Student: The target is a bifunctional DNA-formamidopyrimidine glycosylase/DNA-(apurinic or apyrimidinic site) lyase from the Asgard group: MPEGPEVECVKNALQKLVGEKIKKIGLTEQSQKYKKYQGKSKQFEYFIGKTIRKITRYGKYLVWEFDSKKVILNHLGMTGMWYLSNNGEDIKSATHPKLFIETVSGINAVFSDIRNFGQLRIFNNLSEIKKYSPIKDLGIDGLTLPFPTELFIKKLDEKKYVNKQIANILLDQKLVAGIGNIYKSESLHLAKIDPRKIVKNLSLEEKKRLASAISQILQKAVKSGGSSISTYRLPSGEEGSGQQWHQVYRKQYCANCNSKIEKIIQNKRTTYFCPKCQK

The starting design is a 90-residue minibinder: QDFFDKYKNKKDFYKLLDIIGDVFKDDFGMEDFDEDEDAEFLEHLFGEDLKEELSGKKTKEEFIDALIEFLKSQFGIDFSKYRDFLEKKL

Modelled complex:
Amino acid sequence: MPEGPEVECVKNALQKLVGEKIKKIGLTEQSQKYKKYQGKSKQFEYFIGKTIRKITRYGKYLVWEFDSKKVILNHLGMTGMWYLSNNGEDIKSATHPKLFIETVSGINAVFSDIRNFGQLRIFNNLSEIKKYSPIKDLGIDGLTLPFPTELFIKKLDEKKYVNKQIANILLDQKLVAGIGNIYKSESLHLAKIDPRKIVKNLSLEEKKRLASAISQILQKAVKSGGSSISTYRLPSGEEGSGQQWHQVYRKQYCANCNSKIEKIIQNKRTTYFCPKCQK
Amino acid sequence: QDFFDKYKNKKDFYKLLDIIGDVFKDDFGMEDFDEDEDAEFLEHLFGEDLKEELSGKKTKEEFIDALIEFLKSQFGIDFSKYRDFLEKKL
Repeated sequence: MPEGPEVECVKNALQKLVGEKIKKIGLTEQSQKYKKYQGKSKQFEYFIGKTIRKITRYGKYLVWEFDSKKVILNHLGMTGMWYLSNNGEDIKSATHPKLFIETVSGINAVFSDIRNFGQLRIFNNLSEIKKYSPIKDLGIDGLTLPFPTELFIKKLDEKKYVNKQIANILLDQKLVAGIGNIYKSESLHLAKIDPRKIVKNLSLEEKKRLASAISQILQKAVKSGGSSISTYRLPSGEEGSGQQWHQVYRKQYCANCNSKIEKIIQNKRTTYFCPKCQK
Repeated sequence: QDFFDKYKNKKDFYKLLDIIGDVFKDDFGMEDFDEDEDAEFLEHLFGEDLKEELSGKKTKEEFIDALIEFLKSQFGIDFSKYRDFLEKKL
């Protein structure tokens, strides 16, 4: 599943569409096989002739803004992917297309989604997006530079977190937005913190190391084009290379010390950790 | 009286969504869903359509049949193998 870095990489690749005028946009025939898209094609006609002004990331969400009031909210879900092509090139690699866009300049973009966990929603304006609870309630954006370490530490000290295991609260998008299961495990490894450790038992130095580790891991993931564990691909069709530098996630041996990686279930999620490196 | 009535309020509807999320995590390996987003994510994905489809189901068996068919129509996947799990949890 795409996490914040993968969504940021997709946002960055989609920037070539900013300033483009929409010639055609619509839900595909394939999308109409599924109830969530049925009867919704006419809503997208609103954007014909509009210019794309901005594509922004909020946590794991993309928001498309135009030279009009209405906006498109997009979530990649587990298997959502954008495909781009230039000059009328065929994007047949998009095998499960849901939304098609063609610009006046001839750029084609397709949102494809094998599992249909992605979202494509039209909101009447940006203000409605900012009131939408999955966005309104987002915590610290994990890709913020500089990462707000003191705010992160202050949030860790809140009553709702202090008696919980650190690995569980890293998945809370109201604490740090954009961390999922991959970067949870990688951040805790870099910080040398046992994923079972209770937040109140973290020292100030451990909290500072964790803040630094989160920022480093997420920024490195963006620079690597994201992690292509399963279906994630860049809009170019290329794999991200983040999986090449992972130290613990789905590894048998720690890349740092070669000790056997342990995996545990924490609140219905697998956590990978090195018992030698993480205390 | 409809079987869905036990899930009509937000808290109990979220419990239903958590059970559905457990099926997805087991079947799809959706290890990357965040703890606090599973039910909220699914509510925003299909919550109103799910409520509409499950309304009027009188028995647990009818409810589970409708749930499996709804998920098939949304995702194109047959969740029949989870019937026993759903009967235990619901």

Where do they meet?

Tutor: The structures and outcomes here all come from computation, so they are plausible but untested. The binder's F24, F28, L45 and F75 gather around the target's F117, forming a hydrophobic cluster. Elsewhere, the binder's acidic D22, E31, D38 and E53 form salt bridges with the target's K268, R250, R269 and K35, respectively.

Student: What does D34→M do, in the binder's helix 3?

Tutor: It is expected to enhance affinity, so this design becomes the parent for further swaps. Aspartate only grazes the target's R269, whereas methionine hydrogen-bonds to it through its backbone. The binder also shifts, and its E31 gains hydrogen bonds to the target's T270, so the benefit may come from repositioning.

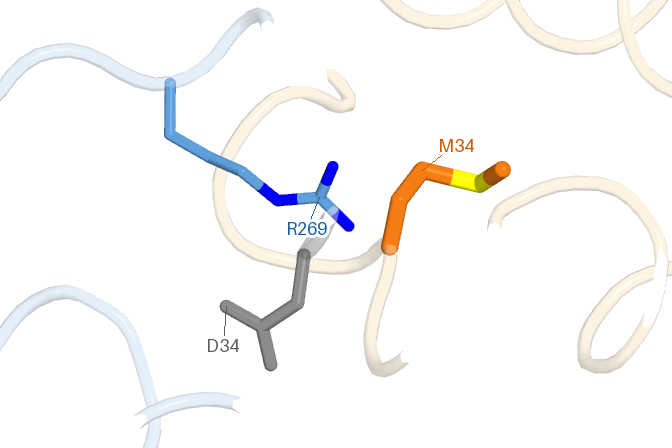
D34→M beside the target's R269, with the old binder overlaid on the new pose, the old side chain gray, the new one orange and the target blue. Here and below, any dashes link polar atoms that lie close in one sampled model; the text goes by what most predictions agree on, which may be fewer bonds.

Student: And S73→I, in helix 6?

Tutor: That swap is predicted to be deleterious, and serine stays. Its backbone hydrogen-bonds to the backbone of the target's K35. A branched side chain might disturb that pairing, but the isoleucine design cannot be placed reliably, so the cause is uncertain.

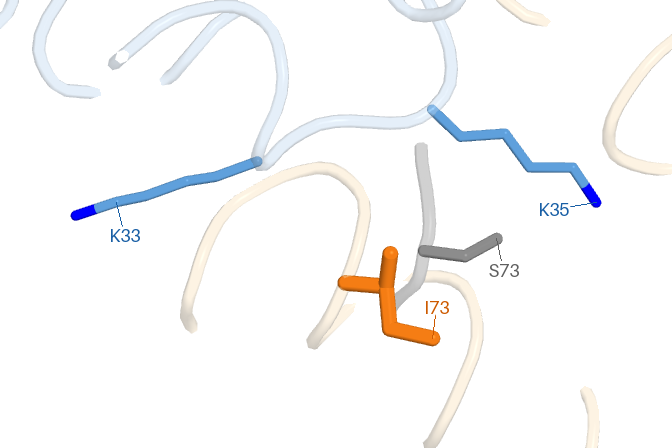
S73→I with the target's K33 and K35.

Student: What about G76→L, in the loop after that helix?

Tutor: It is expected to enhance affinity greatly and joins the parent. Glycine hardly reaches the target's Y34, while leucine rests against both Y34 and K33, probably burying surface that glycine leaves open. The binder's F41 and H44 also pick up contacts with the target's H75 and Y132, respectively.

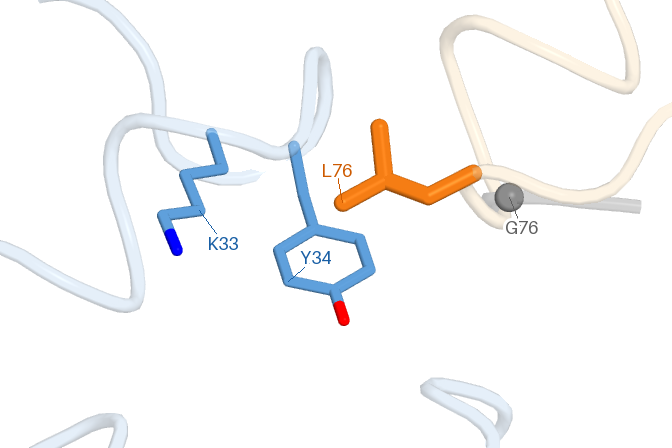
G76→L with the target's K33 and Y34.

Student: How does E35→H fare, in helix 3?

Tutor: The prediction is neutral, so the parent keeps glutamate. Histidine gives up a hydrogen bond to the target's H75 but makes one to K60 and touches L171 and Q173. The backbone bond to the target's R269 survives, and the gains and losses seem to cancel.

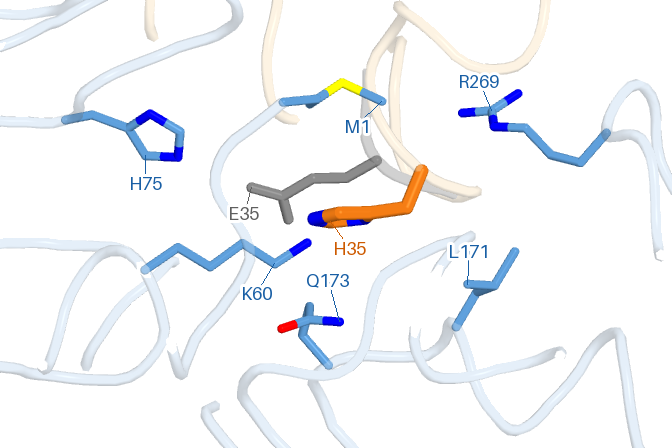
E35→H among the target's K60, H75, L171, Q173 and R269.

Student: Suppose we combine F33→E/E37→V, in helix 3 and the following loop?

Tutor: The pair is predicted to be highly beneficial, and both swaps are carried forward. F33 lies against the target's M78 and F117, while E37 has no stable partner. Afterwards V37 covers that hydrophobic patch, and E33 touches the target's I229, hydrogen-bonds to S230 and forms a salt bridge with R250. The binder's D32 and E35 gain hydrogen bonds to the target's Y272 and N181, respectively. Each new side chain appears suited to its surroundings, though neither can take the credit alone.

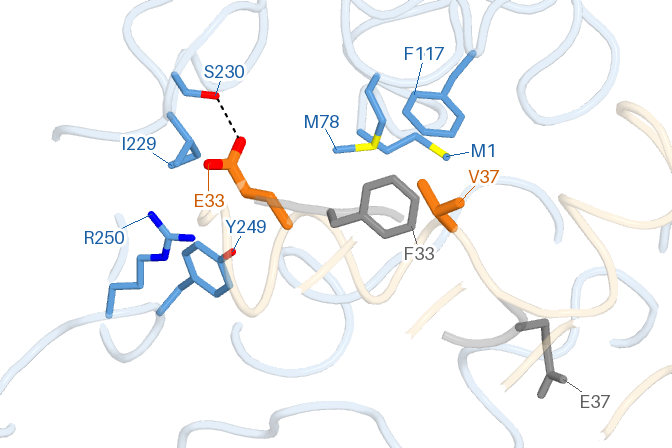
F33→E/E37→V near the target's M78, F117, I229, S230 and R250, with the old binder overlaid on the new pose.

Student: What happens with E35→D on this parent?

Tutor: It is expected to reduce affinity. E35 now hydrogen-bonds to the target's N181 and to both the side chain and backbone of T270. Aspartate keeps N181 but loses T270, suggesting that the same charge on a shorter side chain is not enough.

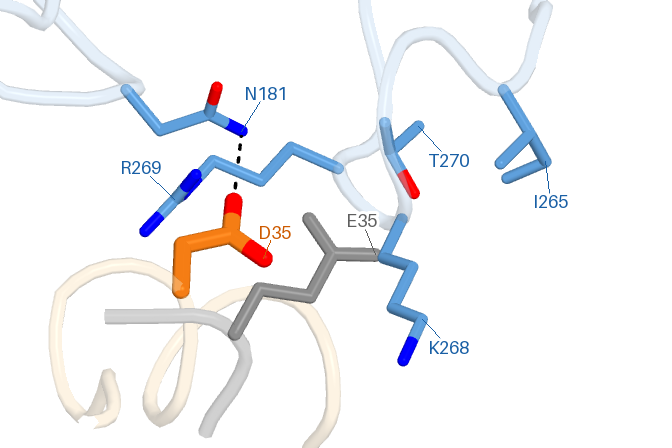
E35→D with the target's N181, R269 and T270.

Student: And E35→H, now that E33 and V37 are present?

Tutor: Here it is predicted to be deleterious. Histidine still contacts the target's N181 and R269, but it too loses T270. In the earlier parent, E35 has no T270 bonds to lose, which may explain why the same swap is neutral there.

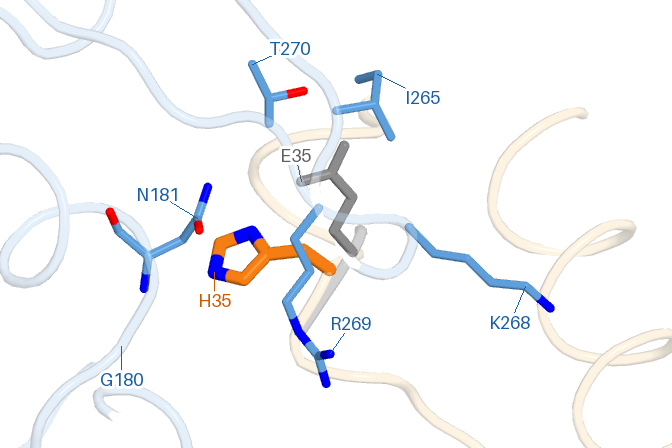
E35→H with the target's G180, N181, R269 and T270.

Student: In helix 4, what does F41→I do?

Tutor: This design is expected to reduce affinity sharply. Phenylalanine spans the target's M1, H75 and F117, while isoleucine reaches only M1. The smaller, branched side chain apparently cannot replace the broad face of the ring.

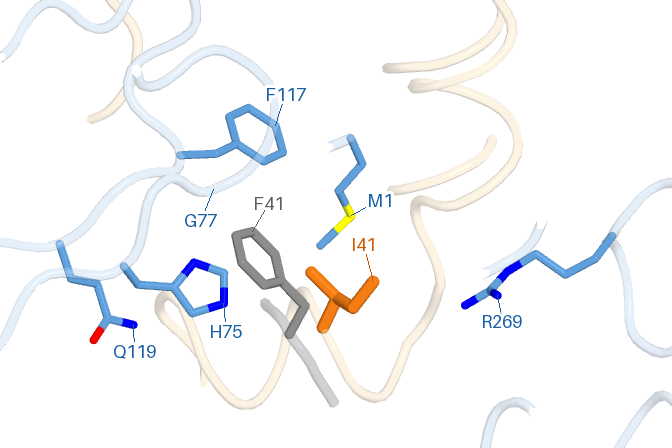
F41→I with the target's M1, H75 and F117.

Student: How about E35→D/L42→E, across helices 3 and 4?

Tutor: Together they are predicted to be strongly deleterious. This time D35 holds the target's T270 but loses N181. L42 only brushes the target's F117, and E42 finds no lasting partner. The binder's F28 also leaves the target's R115 and F117. A charge beside the hydrophobic cluster may unsettle it, although the effect of L42→E is not isolated.

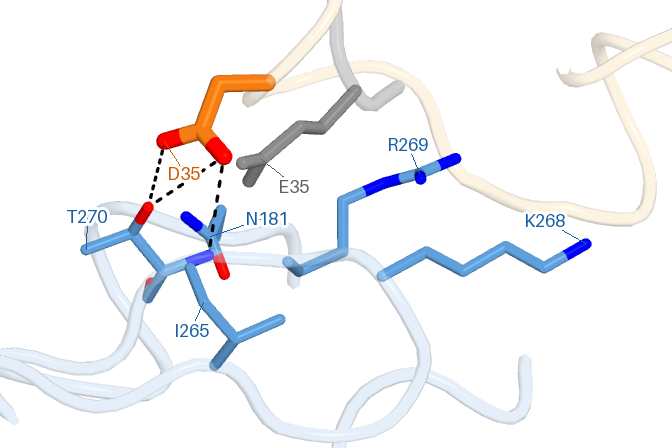
The E35→D swap of this pair, with the target's N181, R269 and T270.

Student: What is the outcome for L45→W, also in helix 4?

Tutor: A large reduction in affinity is expected. Leucine sits against the target's F117 and Q119. Tryptophan keeps both, adds K36 and N116, and hydrogen-bonds to the backbones of F117 and G118. The binder's D32 loses its bond to the target's Y249, but the contacts do not readily explain so large a penalty.

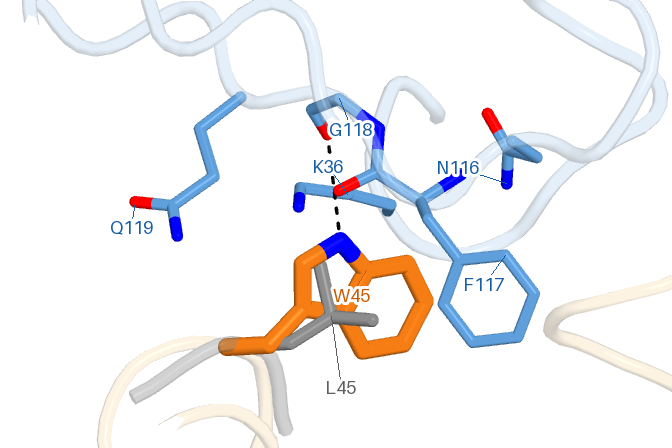
L45→W among the target's K36, N116, F117, G118 and Q119.

Student: And F28→Y/L76→F, in helix 2 and the loop after helix 6?

Tutor: That combination is predicted to be deleterious. Position 28 still meets the target's R115 and F117, and position 76 still meets K33 and Y34. Elsewhere, the binder's E33 and V37 lose the target's R250 and M78, respectively. The extra bulk may nudge the binder, but either swap could be responsible.

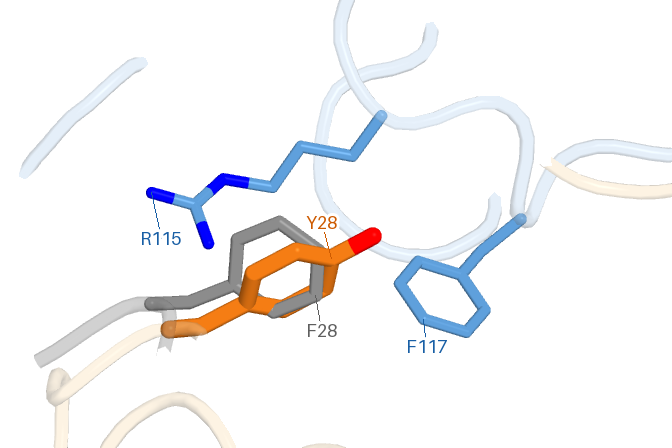
The F28→Y swap of this pair, with the target's R115 and F117.

Student: What does F41→W give?

Tutor: It is expected to reduce affinity substantially. Tryptophan retains the target's H75 and F117 but trades M1 for G77, and the binder's D18 and E33 lose their salt bridges to the target's K268 and R250. Taken with isoleucine, this suggests a space fitted to the size and shape of phenylalanine.

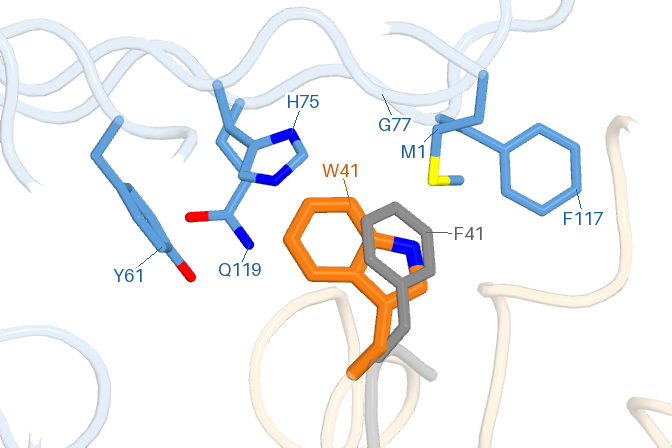
F41→W with the target's M1, H75, G77 and F117.

Student: What about D18→R/L42→Y, in helices 2 and 4?

Tutor: The predicted effect is strongly deleterious. D18 pairs with the target's K268, whereas arginine has no steady contact, plausibly because like charges repel. Y42 leans more fully on the target's F117 than leucine does, yet the binder's D32 and E33 lose their bonds to the target's Y272 and R250. The two swaps' shares cannot be separated.

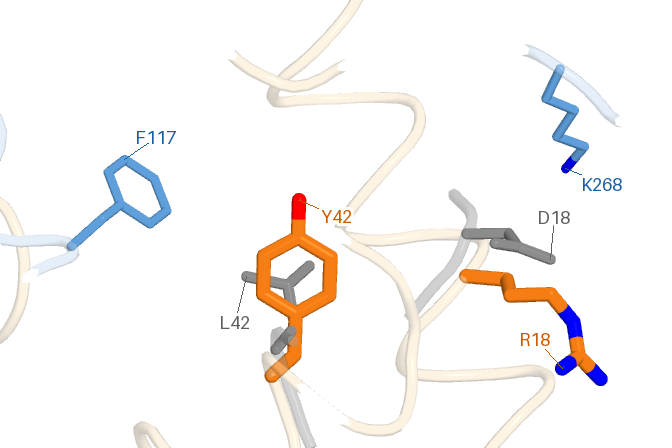
D18→R/L42→Y with the target's K268 and F117.

Student: And the helix 3 neighbours, E35→D/D36→Y?

Tutor: They are expected to reduce affinity greatly. D35 loses the hydrogen bonds to the target's N181 and T270. Replacing D36 removes a like charge near the target's E3, and tyrosine adds contacts with H75, G77 and M78. However, the salt bridges from both D36 and D38 to the target's R269 disappear. The lost polar bonds may outweigh the new packing, though E35→D is already unfavorable alone.

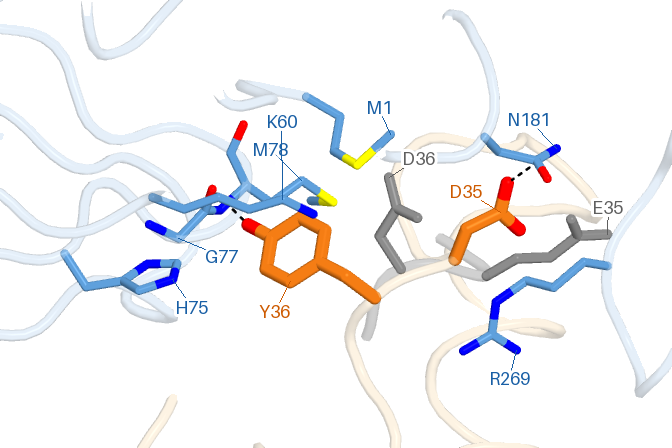
E35→D/D36→Y among the target's M1, H75, G77, M78, N181 and R269.

Student: Which design comes out best overall?

Tutor: The one carrying F33→E/D34→M/E37→V/G76→L. It is expected to enhance affinity greatly over the start, and its interface is modelled with confidence.

Its sequence is: QDFFDKYKNKKDFYKLLDIIGDVFKDDFGMEDEMEDVDAEFLEHLFGEDLKEELSGKKTKEEFIDALIEFLKSQFLIDFSKYRDFLEKKL

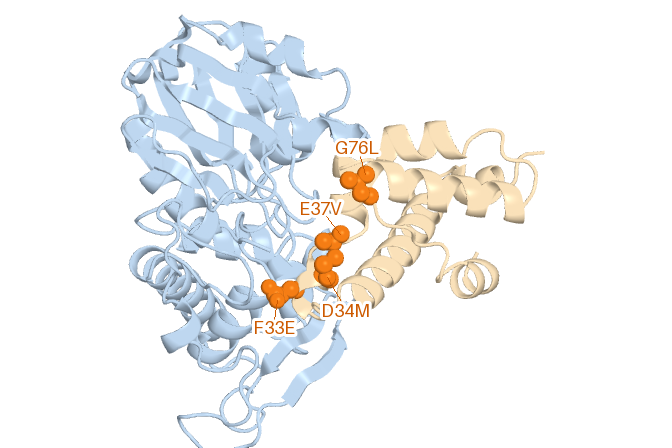
The whole final complex, with the target pale blue, the binder pale orange and the side chains that differ from the start as orange spheres.

Student: So what does this target want from a binder?

Tutor: The predictions favor a well-fitted hydrophobic cluster around the target's F117, built from the binder's F24, F28, M34, V37, F41, L45 and F75, with V37 also covering the target's M78. Nearby, they favor leucine at binder position 76 against the target's K33 and Y34, and serine at 73 for backbone pairing with the target's K35.

They also favor acids facing the target's basic residues: the binder's D18 toward K268, D32 and E33 toward R250, and D36 and D38 toward R269. At binder position 35, glutamate is preferred, apparently because it bonds to the target's N181 and T270 at once.

The predictions argue against isoleucine at 73, isoleucine or tryptophan at 41, tryptophan at 45, and aspartate or histidine at 35. Evidence against the unfavorable swaps at 18, 28, 36, 42 and 76 comes only from pairs. Broadly, they favor keeping the acidic network intact over adding bulky rings, even rings that touch more of the target.